Editing a minibinder against a DUF4168 domain-containing protein

The target is a DUF4168 domain-containing protein, possibly a single domain of it. Its site spans several helices and loops, with aromatic and aliphatic side chains set among charged ones. The binder has 66 residues and forms two helices joined by a loop. All structures and outcomes here are computed predictions, and none is measured by experiment.

Target sequence: MGRFLSGYAAAVAVVMGLGSSVAAQTPETISRIIEELNFNGGYEARVDALIEQFAAKPAVWRNDADPVEVRAETMALQPEAEARLREVLAIKFYEDELQDVLAEVEEAGQVDFTQEGLLYALNHEFDSAISDFVMPMIGW

Starting binder: SKEEIDAFVAEKKAEIQAFKKEIEEYSANLKGIRGEGGKKYIELLKQLDQMNADFWKRLDELEAQQ

Folding the sequences together gives this model.
Amino acid sequence: MGRFLSGYAAAVAVVMGLGSSVAAQTPETISRIIEELNFNGGYEARVDALIEQFAAKPAVWRNDADPVEVRAETMALQPEAEARLREVLAIKFYEDELQDVLAEVEEAGQVDFTQEGLLYALNHEFDSAISDFVMPMIGW
Amino acid sequence: SKEEIDAFVAEKKAEIQAFKKEIEEYSANLKGIRGEGGKKYIELLKQLDQMNADFWKRLDELEAQQ
């Protein structure tokens, strides 16, 4: 009982596997970028800033959800926010762009939200993920 | 009034969500942040951020009138 794949199907699977193998450096670079962002407390700081902003506005924080519990649940979703960031980095960035992002994050020690270019998209995705987590919890 | 604030929030929430979806559709298969497509993507993100900033500013103004 042999498994037979068409030449096209086998070639596609091999190419996708080789692409995954070649992209193994890309996933490692992405993981380092995320690690460097979190080394300075990036996710936690963004969560705290967003909750503080939203909690100050009854028109936004429309229910009686406890900010301490919202924070705890949002912190538990850090892996999901990182997964969204990995997807953006893997899809939208070329490898040389990823290397430059890594160098900038390693050198800056923090991410500047006002900067142009490569870091802007990265920062936006992190903040967007956190907002998407918090908004349903606060009656938005 | 509270009704004015609620109407404003509902309107801007819908506008912002619609624009977010446009950006998601535009950028779904985008590759290359430094290219023309990437520059446009960043421009769209900046426009979204400006819409959010205007929302918060106007919300502050409306709440101060209460």
């Amino acid at each position: 009982m042999g498994r037979f794949l068409s030449g096209y199907a086998a070639a596609v699977a091999v190419v996708m596997g080789l692409g995954s193998s070649v992209a193994a450096q890309t996933p490692e670079t992405i993981s380092r970028i995320i690690e460097e962002l979190n080394f300075n407390g990036g996710y936690e700081a963004r969560v705290d800033a967003l909750i503080e902003q939203f909690a100050a506005k009854p028109a936004v924080w429309r229910n009686d959800a406890d900010p301490v519990e919202v924070r705890a649940e949002t912190m538990a979703l850090q892996p999901e926010a990182e997964a969204r960031l990995r997807e953006v980095l893997a899809i939208k960035f070329y490898e040389d762009e990823l290397q430059d992002v890594l160098a900038e994050v390693e050198e800056a020690g923090q991410v500047d939200f006002t900067q142009e270019g490569l870091l802007y998209a990265l920062n936006h995705e992190f903040d967007s993920a956190i907002s998407d987590f918090v908004m349903p919890m606060i009656g938005w | 009034s509270k009704e004015e604030i609620d109407a404003f929030v509902a309107e801007k929430k819908a506008e912002i969500q619609a624009f977010k979806k446009e950006i998601e559709e535009y950028s779904a298969n985008l590759k290359g942040i430094r290219g023309e497509g990437g520059k446009k993507y960043i421009e769209l993100l900046k426009q979204l951020d400006q819409m959010n900033a205007d929302f918060w500013k106007r919300l502050d103004e409306l709440e101060a009138q209460q």

1. The first candidate is I33P+D60E. I33, in the binder's loop, rests against target K92, F93 and L118, and its backbone hydrogen-bonds to E97. D60, on the second helix, forms a salt bridge with target K57. The candidate ranks far worse than the start. E60 keeps the bridge, but P33 loses K92 and the bond to E97, and binder K31 loses its bonds to the target backbone at A90 and F93. Proline may distort the loop, though the edits are not separated here.

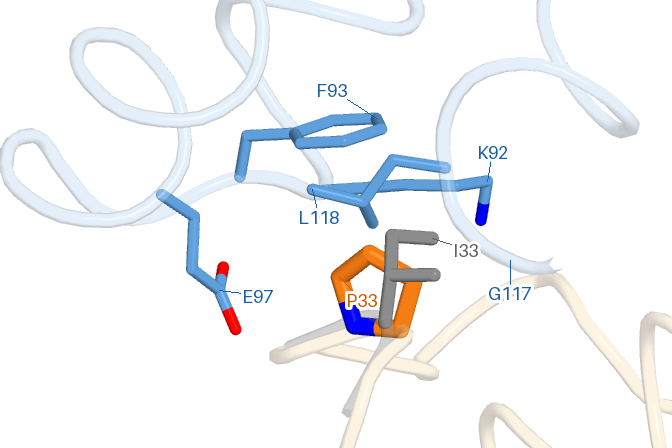
I33P beside target K92, F93, E97 and L118, with the old side chain gray, the new one orange and target residues blue. Here and below, any dashes link polar atoms that lie close in one sampled model; the text counts only contacts that most of the models share.

2. K2S+I33M changes the same isoleucine along with K2, which has no lasting contact with the target. This pair comes out ahead in the prediction and becomes the working design. S2 stays off the interface, and M33 keeps the isoleucine's partners. Flexible methionine may fit among them more comfortably, but the contacts do not explain the gain, and K2S could contribute.

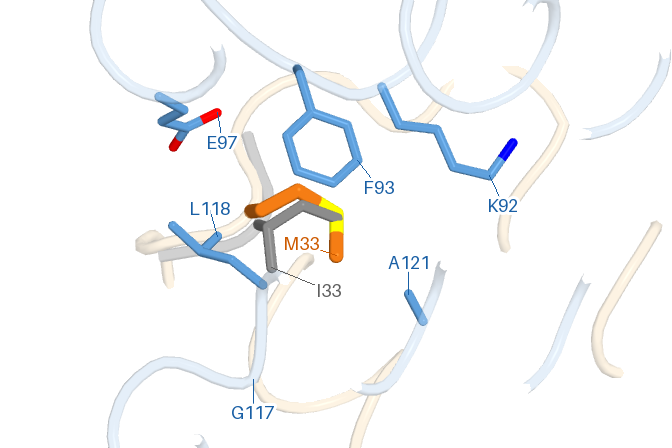
I33M among target K92, F93, E97, L118 and A121.

3. E24D+M33L shortens a first-helix residue with no regular target partner and replaces the methionine lying against target K92, F93 and L118. The result is a far poorer predicted binder. The model cannot place it reliably on the target, so there are no new contacts to interpret. Leucine's branching may fit badly, or aspartate may weaken the helix.

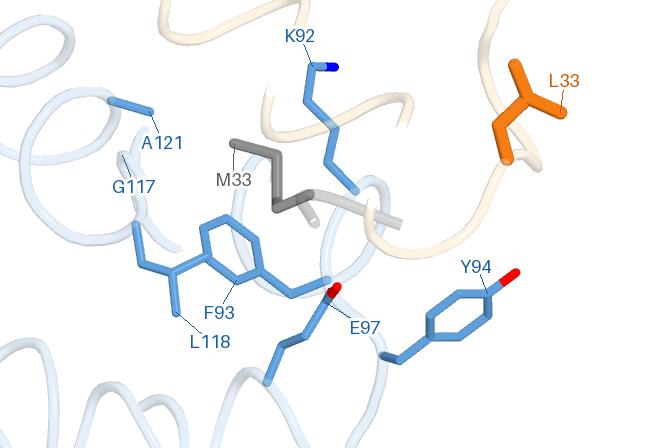
M33L, with the variant laid onto the earlier design's pose, near target K92, F93, E97 and L118.

4. K13A trims a first-helix lysine that touches target W140 and hydrogen-bonds to its backbone. The calculation favors the edit, and it joins K2S+I33M in the working design. A13 still touches W140, without the bond, and binder V9 gains target A59. The salt bridge from binder D6 to target R62 disappears, as does the contact of binder F55 with W140. A small, helix-friendly side chain plausibly lets this helix settle better against the tryptophan.

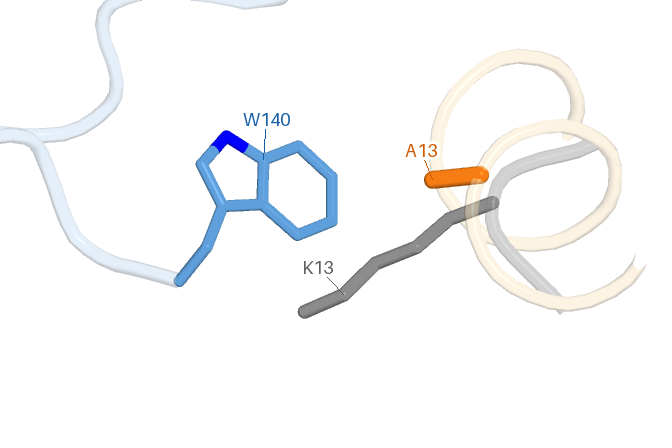
K13A next to target W140.

5. L30E+K31E puts acids in the loop. L30 leans on target K92, while K31 hydrogen-bonds to the target backbone at A90, I91 and F93 and lies along K92, F93 and Y94. The candidate ranks worse than the working design. E30 leaves the interface and E31 only grazes K92 and Y94, although binder Y41 gains a bond to target E125. A likely cause is that glutamate cannot donate hydrogen bonds to backbone carbonyls as lysine does.

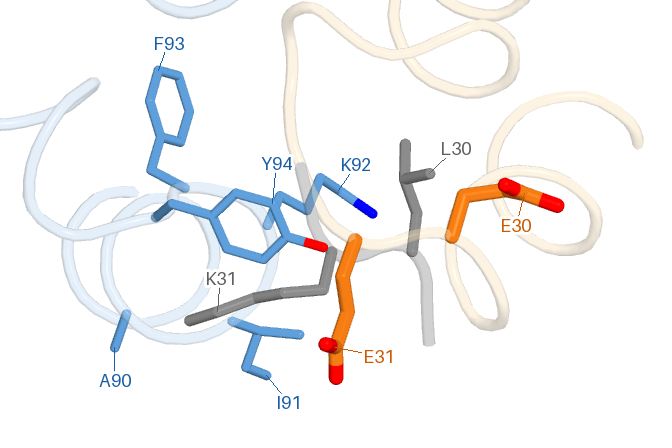
L30E+K31E along target A90, I91, K92, F93 and Y94.

6. K31D+D49M replaces that backbone-binding lysine and a second-helix aspartate that hydrogen-bonds to target Y120. By the model, this candidate is less likely to bind. D31 touches and bonds to target Y94 alone, and M49 exchanges the hydrogen bond for nonpolar contact with target F113 and Y120. Losing the lysine's hold probably matters, though D49M may share the cost.

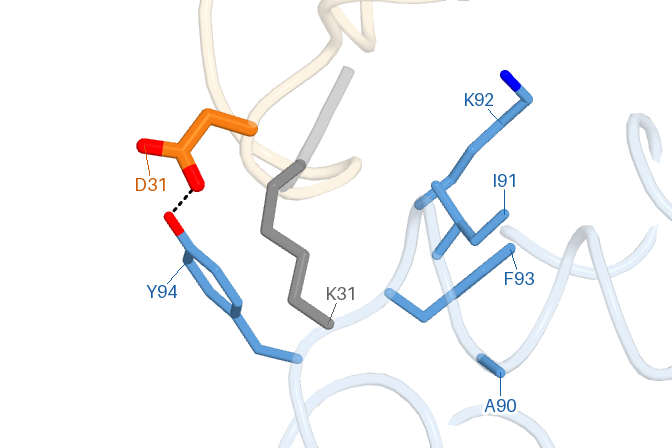
K31D beside the target stretch from A90 to Y94.

7. L30D alone changes the loop leucine that rests on target K92. It comes out behind in the prediction. The backbone of D30 now bonds to K92, while that of binder S27 stops doing so. New contacts elsewhere, including a salt bridge from binder E24 to target R84, do not make up the difference. The long hydrocarbon stem of K92 seems better served by a nonpolar neighbor here than by an opposite charge.

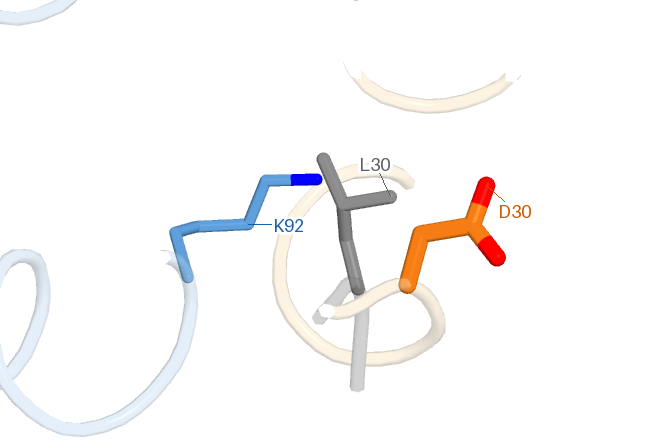
L30D next to target K92.

8. N52I+F55M edits the second helix, where N52 has no consistent target contact and F55 touches target V60. The ranking is essentially unchanged, and the working design is kept. Neither new side chain engages the target steadily, while contacts appear elsewhere, such as a salt bridge from binder K46 to target E116. The contact made by F55 may be dispensable, or these gains may offset its loss.

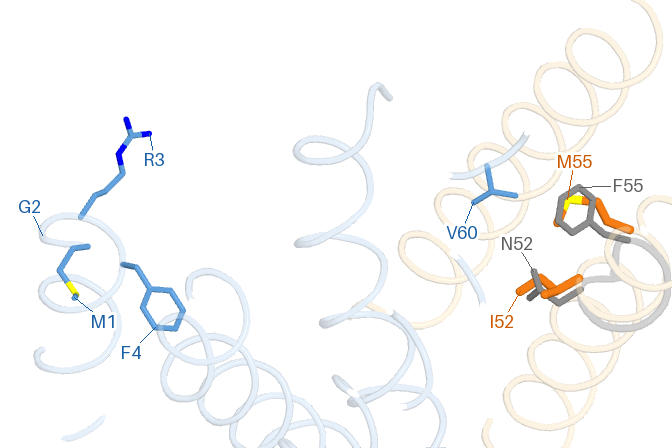
N52I+F55M with target V60 and the target's first residues, M1 to F4.

9. L30Q+M33D makes both loop positions polar. Each original side chain touches target K92, and M33 also reaches F93 and L118. The calculation disfavors the pair. Q30 only brushes K92, and D33 keeps the backbone bond to target E97 but loses the nonpolar contacts and brings its charge near that glutamate. Binder R34 gains a salt bridge to E97, while binder K31 loses its bonds to A90 and F93. Lost packing and charge repulsion are both plausible causes.

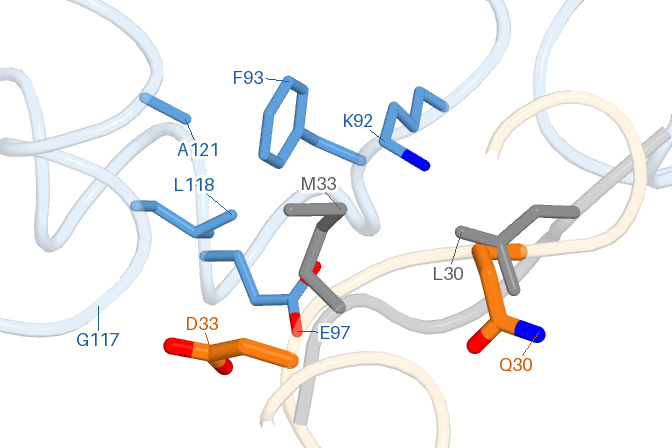
L30Q+M33D near target K92, F93, E97 and L118.

10. M33P, on its own, replaces the methionine that contacts target K92, F93 and L118 and bonds through its backbone to E97. It is a poorer predicted binder. P33 touches F93, E97 and L118 but gives up K92 and the hydrogen bond, and binder K31 again loses its bonds to A90 and F93. Proline has no amide hydrogen to donate and restricts the backbone, which probably unsettles the neighboring loop residues too.

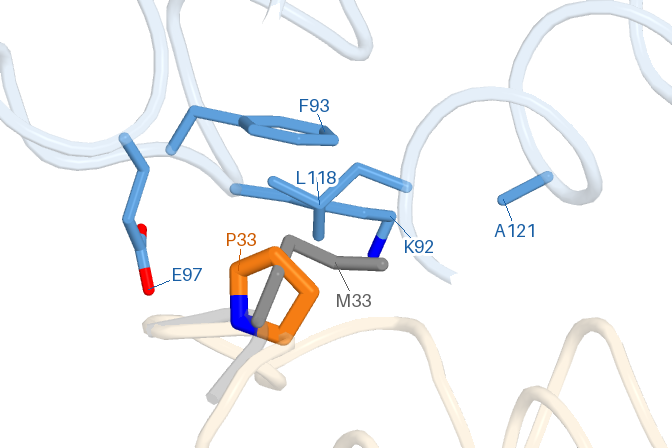
M33P among target K92, F93, E97, L118 and A121.

11. M33Y puts an aromatic ring where methionine meets target K92, F93 and L118. The candidate ranks worse. Y33 retains those partners and the bond to target E97, and also reaches A121. However, binder K31 loses its bond to A90 and its packing against F93, and binder Y41 trades contact with K92 for a bond to target E125. The ring appears to fit at its neighbors' expense.

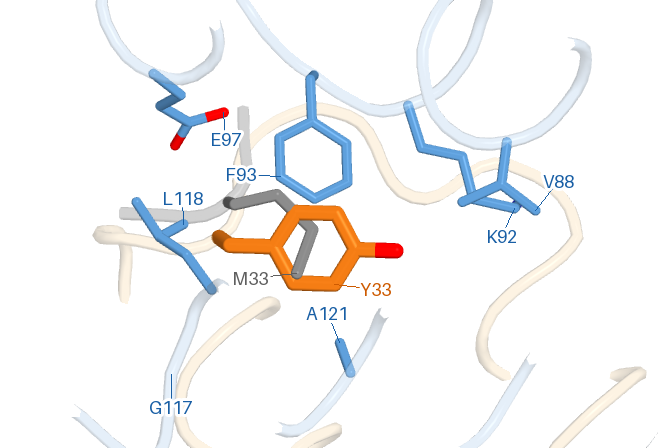
M33Y with target V88, K92, F93, E97, L118 and A121.

12. S27Q+G32W enlarges two small binder residues whose backbones hydrogen-bond to target K92. The prediction puts this candidate behind the working design. Q27 keeps its bond and adds one to target E125. W32 lies against K92 and Y94, but the main-chain bond to K92 passes to binder M33, and binder K31 loses its bonds to A90 and I91. This shift suggests that the loop relies on glycine's small size or backbone freedom, although G32W is not tested alone.

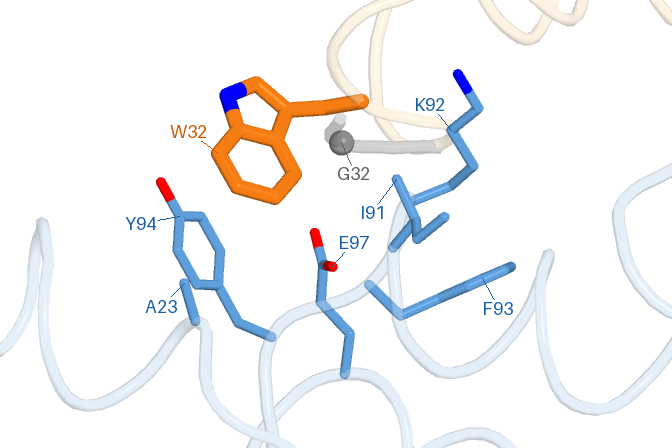
G32W near target I91, K92, F93, Y94 and E97.

13. L30N+K31F replaces the leucine against target K92 and the lysine bonded to the target backbone at A90, I91 and F93. The model rates it less likely to bind. N30 touches I91 and bonds to its backbone, while F31 makes only a main-chain bond to target Y94. A phenyl ring cannot supply the lysine's hydrogen bonds, which may account for much of the decline.

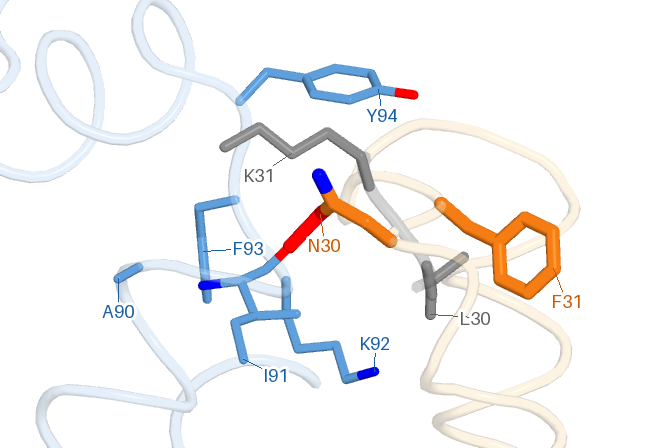
L30N+K31F along the target segment from A90 to Y94.

14. K31R+D49S changes the same lysine together with the aspartate bonded to target Y120. It ranks about level with the working design and is not carried forward. R31 preserves the bonds to the target backbone at A90, I91 and F93 and still touches Y94, while S49 hardly reaches Y120. This supports the idea that position 31 needs a long, positive hydrogen-bond donor, and hints that the bond from D49 is less important.

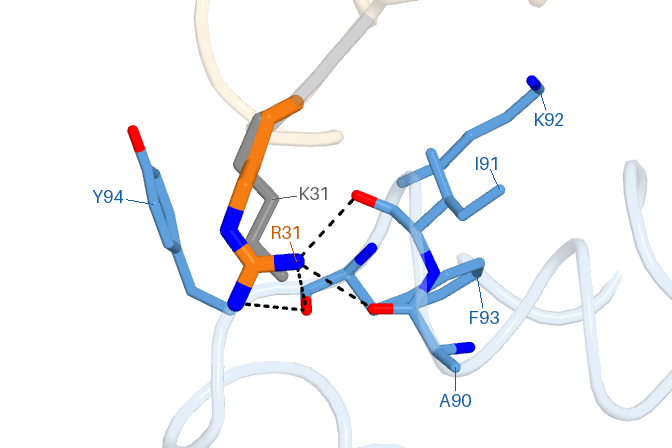
K31R beside target A90, I91, K92, F93 and Y94.

15. V9F+D60Y places an aromatic residue on each helix. V9 sits against target A59 and W140, and D60 pairs with target K57. The calculation disfavors this candidate. F9 holds neither of the valine's contacts, and Y60 exchanges the salt bridge for a bond to target Q53 and contact with K57 and V60. Binder W56 loses target Q53 and K57 and gains M135. The added bulk seems to shift this end of the binder, and either edit could be responsible.

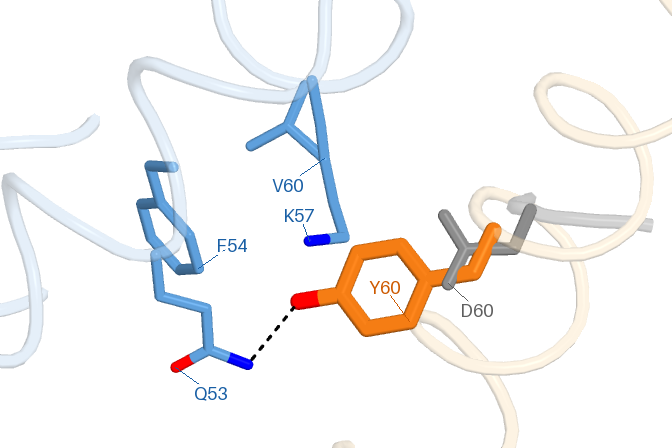
D60Y, with the old binder laid onto the new pose, near target Q53, F54, K57 and V60.

16. D6E lengthens a first-helix acid that only skims target A59. Predicted binding is about the same, so the working design stands. E6 finds no lasting partner, as might be expected of a position at the rim of the interface.

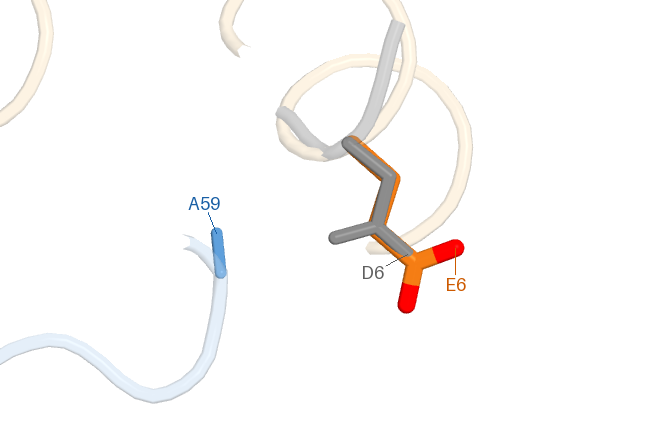
D6E next to target A59.

17. D6L+M33E changes that aspartate near target A59 and the methionine against target K92, F93 and L118. The pair ranks worse. L6 now rests on A59. E33 keeps F93 and L118 and bonds to the L118 backbone, but loses K92 and sits close to the like charge of target E97. Binder K31 also loses its bond to A90. As with aspartate, an acid at position 33 probably suits this acidic neighborhood poorly, though neither is tested alone.

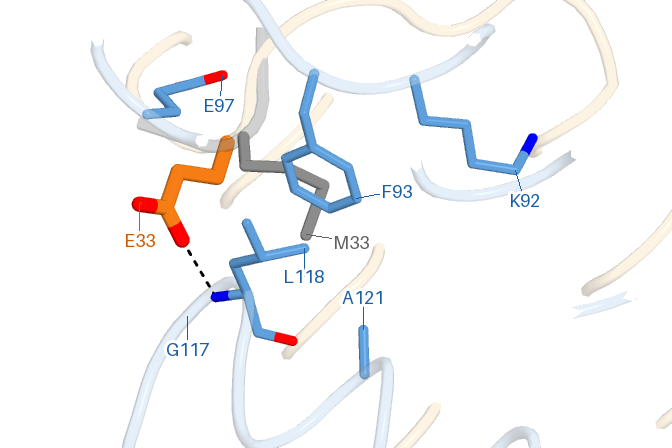
M33E among target K92, F93, E97, G117 and L118.

The best design overall is candidate 4, which carries K2S+K13A+I33M. It is a far better predicted binder than the start, and its interface is modelled with confidence.

Final binder: SSEEIDAFVAEKAAEIQAFKKEIEEYSANLKGMRGEGGKKYIELLKQLDQMNADFWKRLDELEAQQ

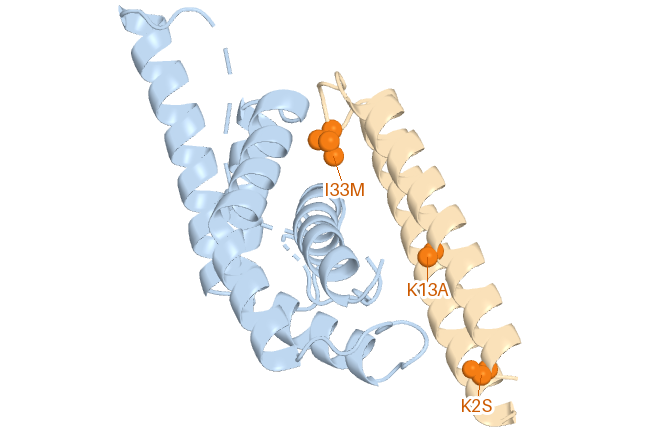
The final complex, with the target pale blue, the binder pale orange and the side chains changed by K2S+K13A+I33M as orange spheres.

The predictions favor a binder whose loop closely follows the target from A90 to E97. That means leucine at binder position 30 against target K92, lysine or probably arginine at 31 to bond to the target backbone, and apparently glycine at 32. At 33, methionine is in the best design, against target K92, F93 and L118, with its backbone bonded to E97. Hydrophobicity alone may not suffice there, since the candidate with leucine ranks far worse. On the first helix, alanine is favored over lysine at 13, beside target W140, with a compact valine retained at 9.

Other parts of the modelled interface are never edited, so their importance is inferred only from contacts. Binder R34 pairs with target D96 and D100, binder K20 with target D132, and binder E63 with target K57. Binder L45 lies against target Y120, A121 and H124, and binder W56 against target Q53, F54, K57 and V60.

The calculation disfavors proline or tyrosine at binder position 33 and aspartate at 30. On the evidence of paired edits, it also disfavors acids at 31 or 33, aromatic residues at 31 or 32, and added bulk at 9 and 60 together. New contacts elsewhere do not rescue any candidate that loosens the hold of binder position 31 on the target backbone.